Nanobody recognition of a Rid family hydrolase

A polar protein surface is already well served by water, and a binder must replace each hydrogen bond it displaces while finding some nonpolar area to bury. The site considered here, on a Rid family detoxifying hydrolase from Bacillales, posed this problem: it was largely helical and rich in acids and amides, with few hydrophobic side chains. All structures and binding changes below were predicted by computation, and none was observed experimentally.

Target sequence: MNVMSSKFAPTAIGPYSQAIEHRGFIFMSGMLPIDPETNQLASLNIQEQTEQVLANIKNFLNDQGLELDQVIKTVMYITSMADFQVVNDIYASYFTTHRPARSCLEVSALPKGALIEIEAVVAKE

Starting nanobody: EVQLVESGGGLVQAGESLRLSCAASGSISNARFVGWYRQPPGKQREGVAAIIGGRLIFYAESVKGRFAISKANAKNTVYLQMNSLRPEDTAVYYCKVRIGYKAYWGQGTQVTVSS

Predicted complex (target, then binder):
């Protein structure tokens, strides 16, 4: 079991790891729309937050020598289902041909007042 | 390092049009996010229009059908065509571009729409 980290994604600010690798699978913590350079939410709007979350996941994986086409499962947490279509459109621009299994659910709140959070499971092969 | 300079603002009458330009000092062809924001007098900065992933275009509800965002990669320039302007469109307009991990902002251009 290996603890994984990257400076190109939001740092862990509590008792958790950014990701854990075990038996060829990587379990990523929920990625927030935090700009890793400023450590602040990328924006107050859903479009920019969604772009930031997906960029954070991609950049984390690339830093580990992995690609988005190795993601096998995502869970999207959004604070308003009215945002689903916007989120889905931006998500599709990252998962064009390879499409992970996916759940999406509405939650009352996310950390730091975020509008979206995405967690991912990744296969190393 | 990329610098952004907005231009094309000014004073216009309600119902008129303006075209804003945002000239970048470097290539924006690989930008994942290009967008326009505005800050009305005494209010917080708000998103107006964006192009995400080079293809997805989003507008604030208040400007849909009146404003059009575009990007000219050969000129390293982002545009905002603003038609049917209203007094409530009065604001400082800023462009934003994200390349890799960095976001860049322009200094802003004033748009004033008189009734």

Residues are numbered sequentially along each chain, without an antibody numbering scheme. Every swap was made in the binder, and each variant was compared with the parent sequence, the best design up to that point.

Variant 1. Gly53→Asn/Ala103→Thr altered CDR2 and CDR3 of the starting nanobody, which had no reliable pose from which to read contacts. The variant was predicted to bind better and became the parent sequence. Asn53 hydrogen-bonded to target Ser93 and lay against Ser93 and Tyr94, while Thr103 only grazed target Asp35 and Glu37. The amide plausibly supplied an anchor, although neither swap was tested alone.

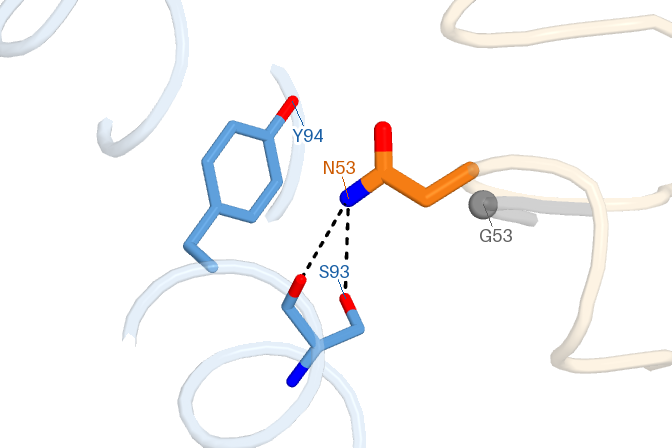
Gly53→Asn beside target Ser93 and Tyr94, with the old side chain gray, the new one orange and target residues blue. In every panel, a dashed line is a polar contact in that particular model; the text counts only contacts that most of the models share.

Variant 2. Arg32→Asn/Asn53→Ser replaced a CDR1 arginine that touched target Ala55 and formed a salt bridge with Glu51, along with the amide bonded to target Ser93. The pair was predicted to diminish binding, and no dependable pose emerged. Serine may have been too short to stand in for asparagine, or the salt bridge may have been missed.

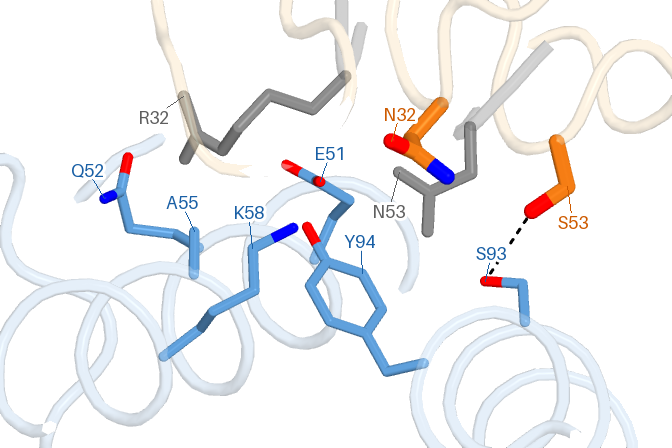
Arg32→Asn/Asn53→Ser near target Glu51, Ala55, Ser93 and Tyr94.

Variant 3. Ser29→Ala/Arg32→Asn removed the same arginine, this time with a CDR1 serine that had no lasting target contact. Predicted binding was essentially unchanged, and the parent sequence was kept. Ala29 made no steady contact either, and Asn32 merely brushed target Glu51 and Tyr94. The salt bridge thus seemed dispensable, which pointed to Asn53→Ser as the likelier liability in variant 2.

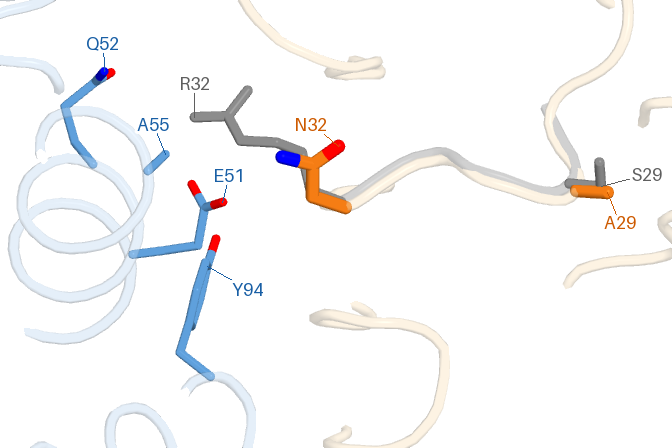
Ser29→Ala/Arg32→Asn with target Glu51, Gln52, Ala55 and Tyr94.

Variant 4. In CDR3, Tyr101→Asn/Thr103→Ser changed a ring resting on target Phe8 and a threonine skimming target Asp35 and Glu37. The result was a much poorer predicted binder that could not be placed reliably. A small polar amide was probably an inadequate cover for the phenylalanine.

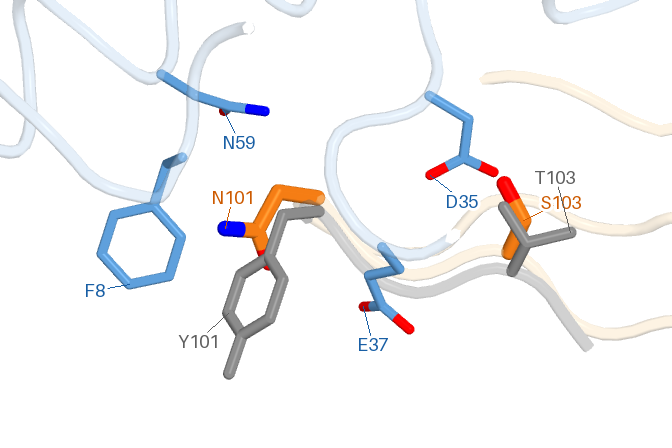
Tyr101→Asn/Thr103→Ser near target Phe8, Asp35, Glu37 and Asn59.

Variant 5. Ile52→Thr/Gly100→Phe involved a CDR2 isoleucine lying against target Glu51 and Ile90 and a CDR3 glycine just reaching target Asn59. These swaps were predicted to destabilize the complex severely, leaving its geometry uncertain. Threonine may have given up hydrophobic contact, and phenylalanine may have crowded the loop.

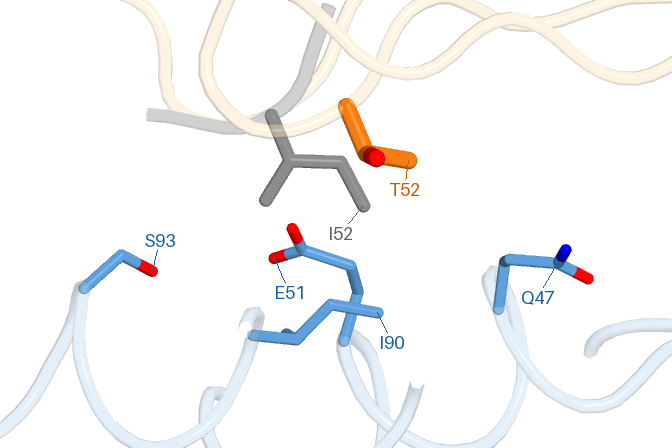
Ile52→Thr among target Gln47, Glu51, Ile90 and Ser93.

Variant 6. Arg32→Lys/Thr103→Gly kept a positive charge opposite target Glu51 and deleted the side chain that grazed target Asp35 and Glu37. The variant was predicted to bind far worse and had no credible pose. The contacts offered little explanation; since position 32 had tolerated asparagine, a glycine-loosened CDR3 was one possibility.

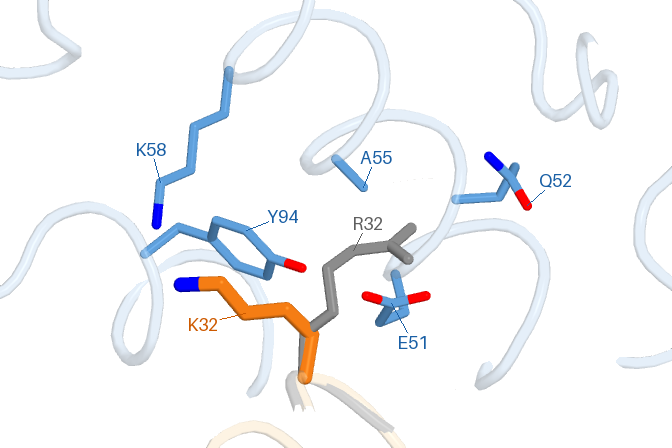
Arg32→Lys near target Glu51, Gln52 and Ala55, with the variant laid onto the earlier design's pose.

Variant 7. Phe33→Ser/Ile52→Pro exchanged a CDR1 ring that leaned on target Glu48 and the isoleucine beside target Glu51 and Ile90. Predicted binding diminished sharply, and no clear arrangement survived. Both swaps shed nonpolar surface, and proline may also have distorted the base of CDR2.

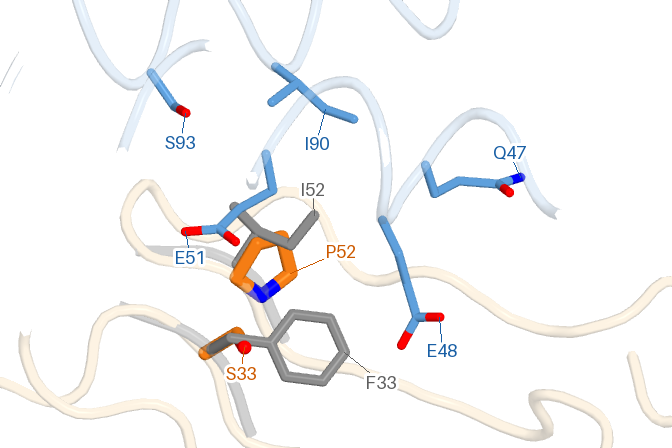
Phe33→Ser/Ile52→Pro near target Glu48, Glu51 and Ile90, with the variant laid onto the earlier design's pose.

Variant 8. Phe33→Tyr/Asn53→Tyr added a hydroxyl to the ring on target Glu48 and enlarged the residue bonded to target Ser93. This was a far poorer predicted binder, without a settled pose. Tyrosine at 53 probably could not reproduce the amide's short-range hydrogen bonding, though position 33 may have shared the blame.

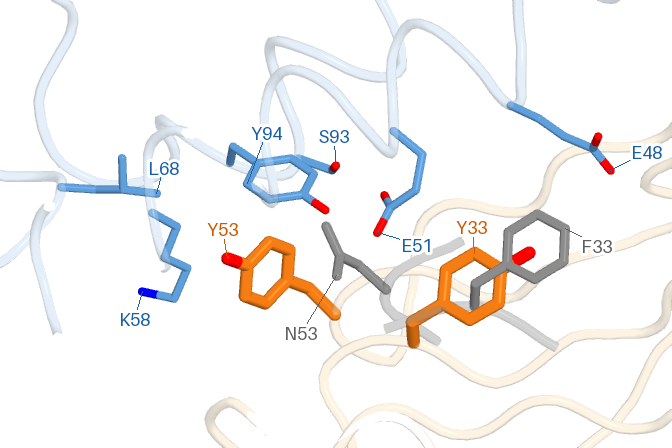
Phe33→Tyr/Asn53→Tyr with target Glu48, Glu51, Ser93 and Tyr94.

Variant 9. Arg32→Ser/Phe33→Trp changed the adjacent CDR1 residues that met target Glu51, Ala55 and Glu48. The pair was predicted to boost binding greatly and was carried forward. Ser32 hydrogen-bonded to target Glu51, and Trp33 spread across target Gln47, Glu48 and Glu51. The broad indole likely covered the aliphatic stems of these polar residues, perhaps helped by a smaller neighbor, but the two contributions were not separated.

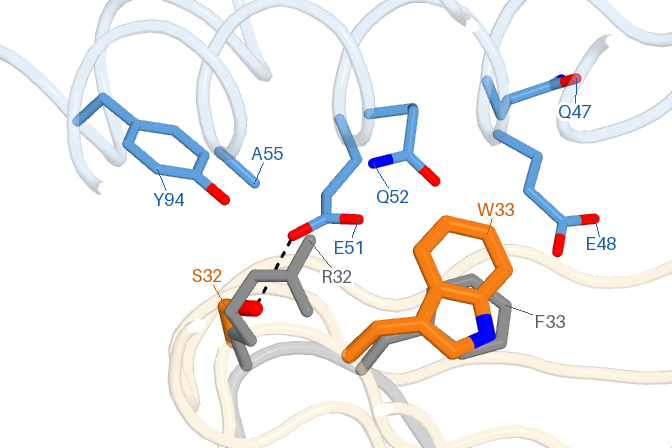
Arg32→Ser/Phe33→Trp against target Gln47, Glu48 and Glu51.

Variant 10. Asn53→Phe/Tyr101→Asp replaced an amide now bonded to both backbone and side chain of target Ser93, and a ring touching target Phe8 and Asn59. The variant was predicted to bind much worse, with no trustworthy placement. Phenylalanine could not keep those hydrogen bonds, and aspartate presumably made a poor neighbor for target Phe8.

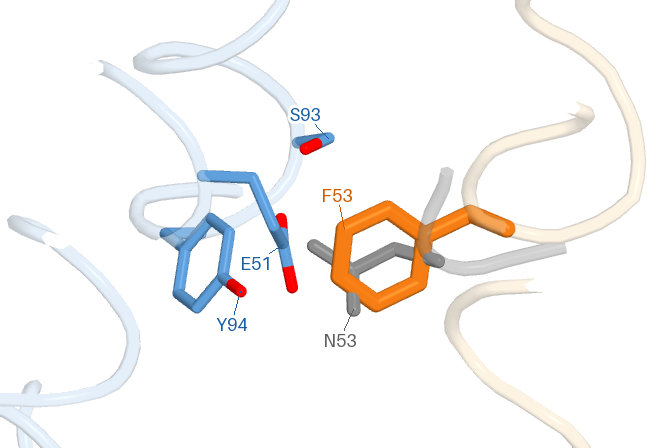
Asn53→Phe near target Glu51, Ser93 and Tyr94.

Variant 11. Asn53→Leu/Tyr101→Met put aliphatic side chains at the same positions, facing target Ser93 and Phe8. A large destabilization of the complex was predicted, and the pose was again undefined. Leucine approximates asparagine in size, so the result suggested a need for polar groups at 53, although methionine could also have contributed.

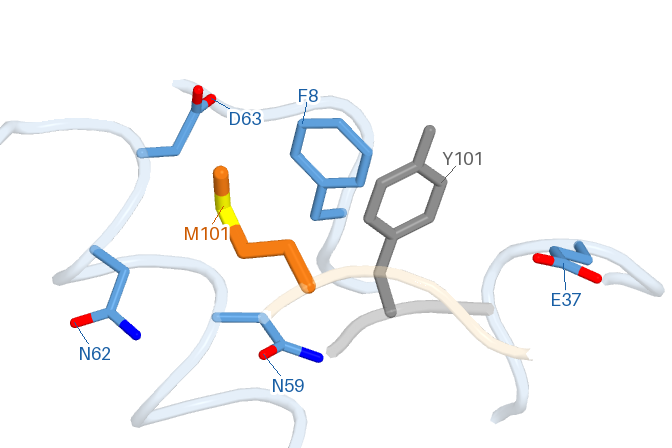
Tyr101→Met near target Phe8, Glu37 and Asn59.

Variant 12. Trp33→Tyr/Thr103→Lys altered the indole covering target Gln47, Glu48 and Glu51 and a threonine whose backbone now bonded to target Glu37. It was predicted to bind worse. Lys103 gained a salt bridge to target Asp35 and a hydrogen bond to Gln52, and binder Arg98 settled against target Glu51 and Ala55, but Tyr33 reached only Glu51. The new contacts apparently did not repay the lost aromatic coverage and backbone bond.

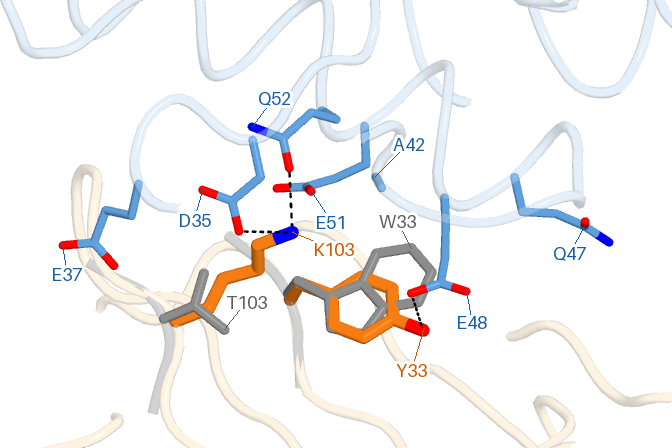
Trp33→Tyr/Thr103→Lys with target Asp35, Glu37, Gln47, Glu48, Glu51 and Gln52.

Variant 13. Phe58→Arg/Arg98→Leu replaced a CDR2 ring seated on target Gln47, Val86 and Ile90, and a CDR3 arginine that paired with target Glu51 and hydrogen-bonded to Gln52. Binding was predicted to diminish drastically, and no convincing pose remained. Either mismatch might have sufficed: a charge on the hydrophobic patch, or a hydrocarbon facing the acid.

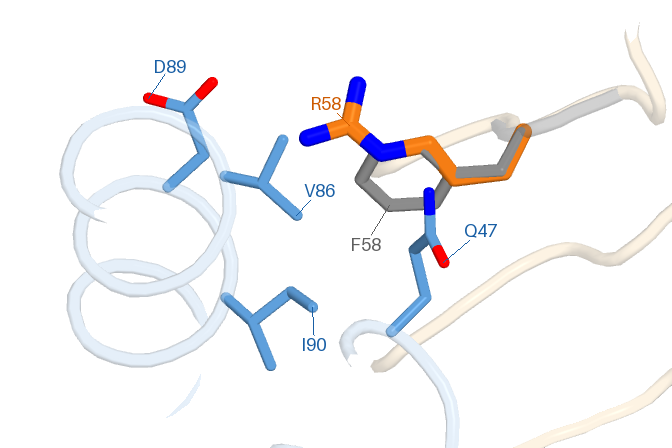
Phe58→Arg near target Gln47, Val86, Asp89 and Ile90, with the variant laid onto the earlier design's pose.

Variant 14. Arg55→Met/Lys96→Arg changed a CDR2 arginine lying on target Ser93 and a CDR3 lysine salt-bridged to target Glu48. This better predicted binder became the parent sequence. Met55 touched target Ser93 and Thr96, whereas Arg96 scarcely met Glu48. Binder Arg98 gained packing on target Glu51 and Ala55, as did binder Tyr101 on target Glu37. Closer packing may have outweighed the lost salt bridge.

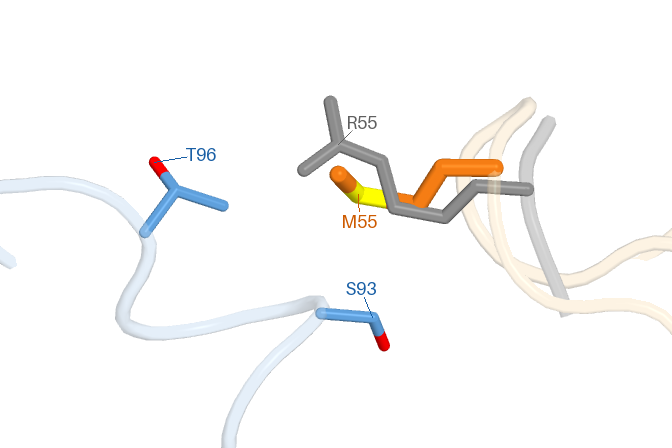
Arg55→Met beside target Ser93 and Thr96.

Variant 15. Ile52→Tyr/Gly100→Leu enlarged the residue on target Ile90 and the glycine whose backbone now bonded to target Asn59. The complex was predicted to be strongly destabilized and lacked a definite pose. Both positions may have had little spare room, consistent with the earlier phenylalanine at 100.

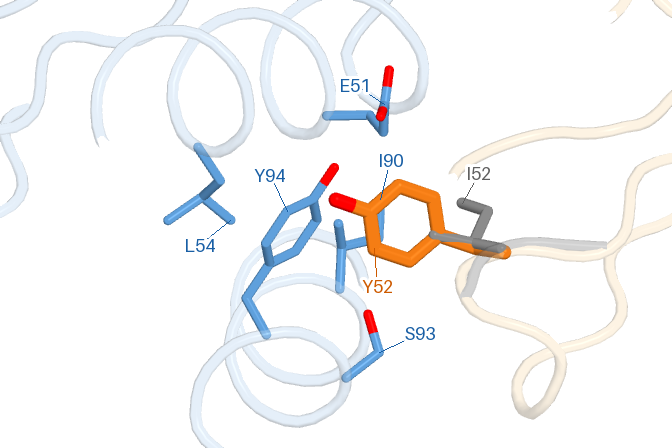
Ile52→Tyr near target Glu51, Ile90 and Tyr94, with the variant laid onto the earlier design's pose.

Variant 16. Ile52→Leu/Leu56→Lys changed two CDR2 residues touching target Ile90, the second also touching Asp89. The variant was predicted to bind far worse. Leu52 moved to target Ser93, and Lys56 to Ala92 and Ser93. Binder Trp33 lost target Gln47 and Glu48, and binder Tyr37 lost its bond to Glu48. Binder Arg45 and Trp105 met Glu48 instead, and Arg96 paired with target Glu51. Losing the hydrophobic fit around Ile90 seemingly let the nanobody slip.

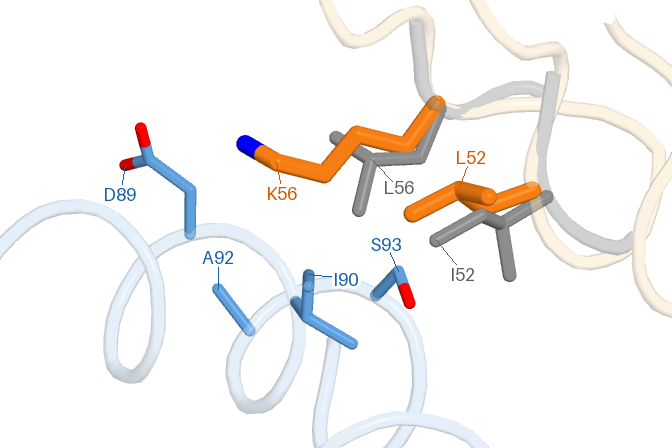
Ile52→Leu/Leu56→Lys near target Asp89, Ile90, Ala92 and Ser93, with the old binder laid onto the new pose.

Variant 17. Gly54→Asp/Tyr101→Pro replaced a CDR2 glycine without steady target contact and the ring on target Phe8 and Glu37. The swaps were predicted to stabilize the complex and were retained. Asp54 stayed clear of the target, Pro101 rested on target Phe8 and Asn59, and binder Lys102 lost contact with target Glu37. Proline may have combined nonpolar contact with a rigidity that asparagine, aspartate and methionine lacked, though an indirect effect of Asp54 remained possible.

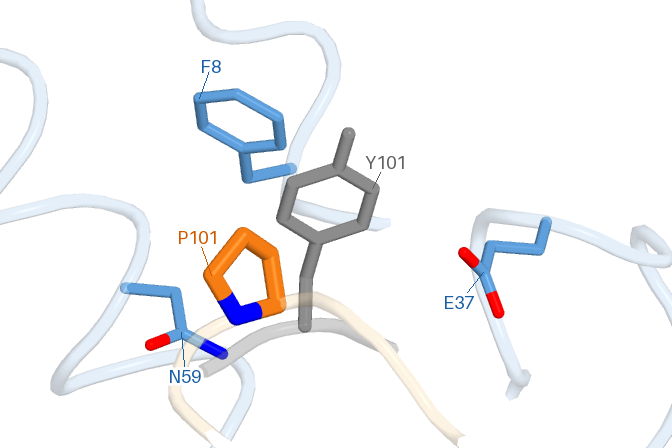
Tyr101→Pro with target Phe8, Glu37 and Asn59.

The best design overall was variant 17, which carried Arg32→Ser/Phe33→Trp/Gly53→Asn/Gly54→Asp/Arg55→Met/Lys96→Arg/Tyr101→Pro/Ala103→Thr. It was predicted to bind far better than the starting nanobody, with a confidently modelled interface.

Final nanobody: EVQLVESGGGLVQAGESLRLSCAASGSISNASWVGWYRQPPGKQREGVAAIINDMLIFYAESVKGRFAISKANAKNTVYLQMNSLRPEDTAVYYCRVRIGPKTYWGQGTQVTVSS

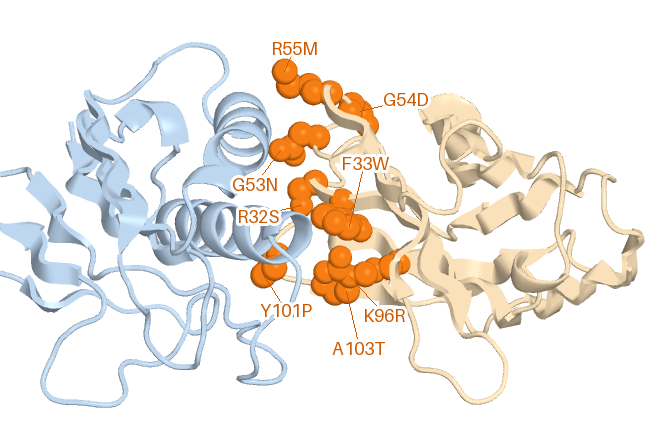
The final complex, with the target pale blue, the binder pale orange and side chains that differ from the start as orange spheres.

Because swaps came in pairs, preferences at single positions remained inferences. Against target Gln47, Glu48 and Glu51, the predictions favored a broad tryptophan at binder position 33, with hydrogen bonds from binder Ser32 to Glu51 and from framework Tyr37 to Glu48, and with binder Arg98 engaging Glu51 and Gln52. The patch around target Val86 and Ile90 was best served by hydrophobic binder residues Ile52, Leu56 and Phe58. Target Ser93 favored a compact amide at binder position 53, with Met55 alongside, and target Phe8 and Asn59 suited binder Gly100 followed by Pro101.

The predictions disfavored variants that replaced binder Ile52 or Asn53, shrank the ring at 33, added bulk at 100, put an amide or acid at 101, or brought charge to the hydrophobic patch. Despite the site's acidity, they favored close packing and well-placed hydrogen bonds over simply adding salt bridges.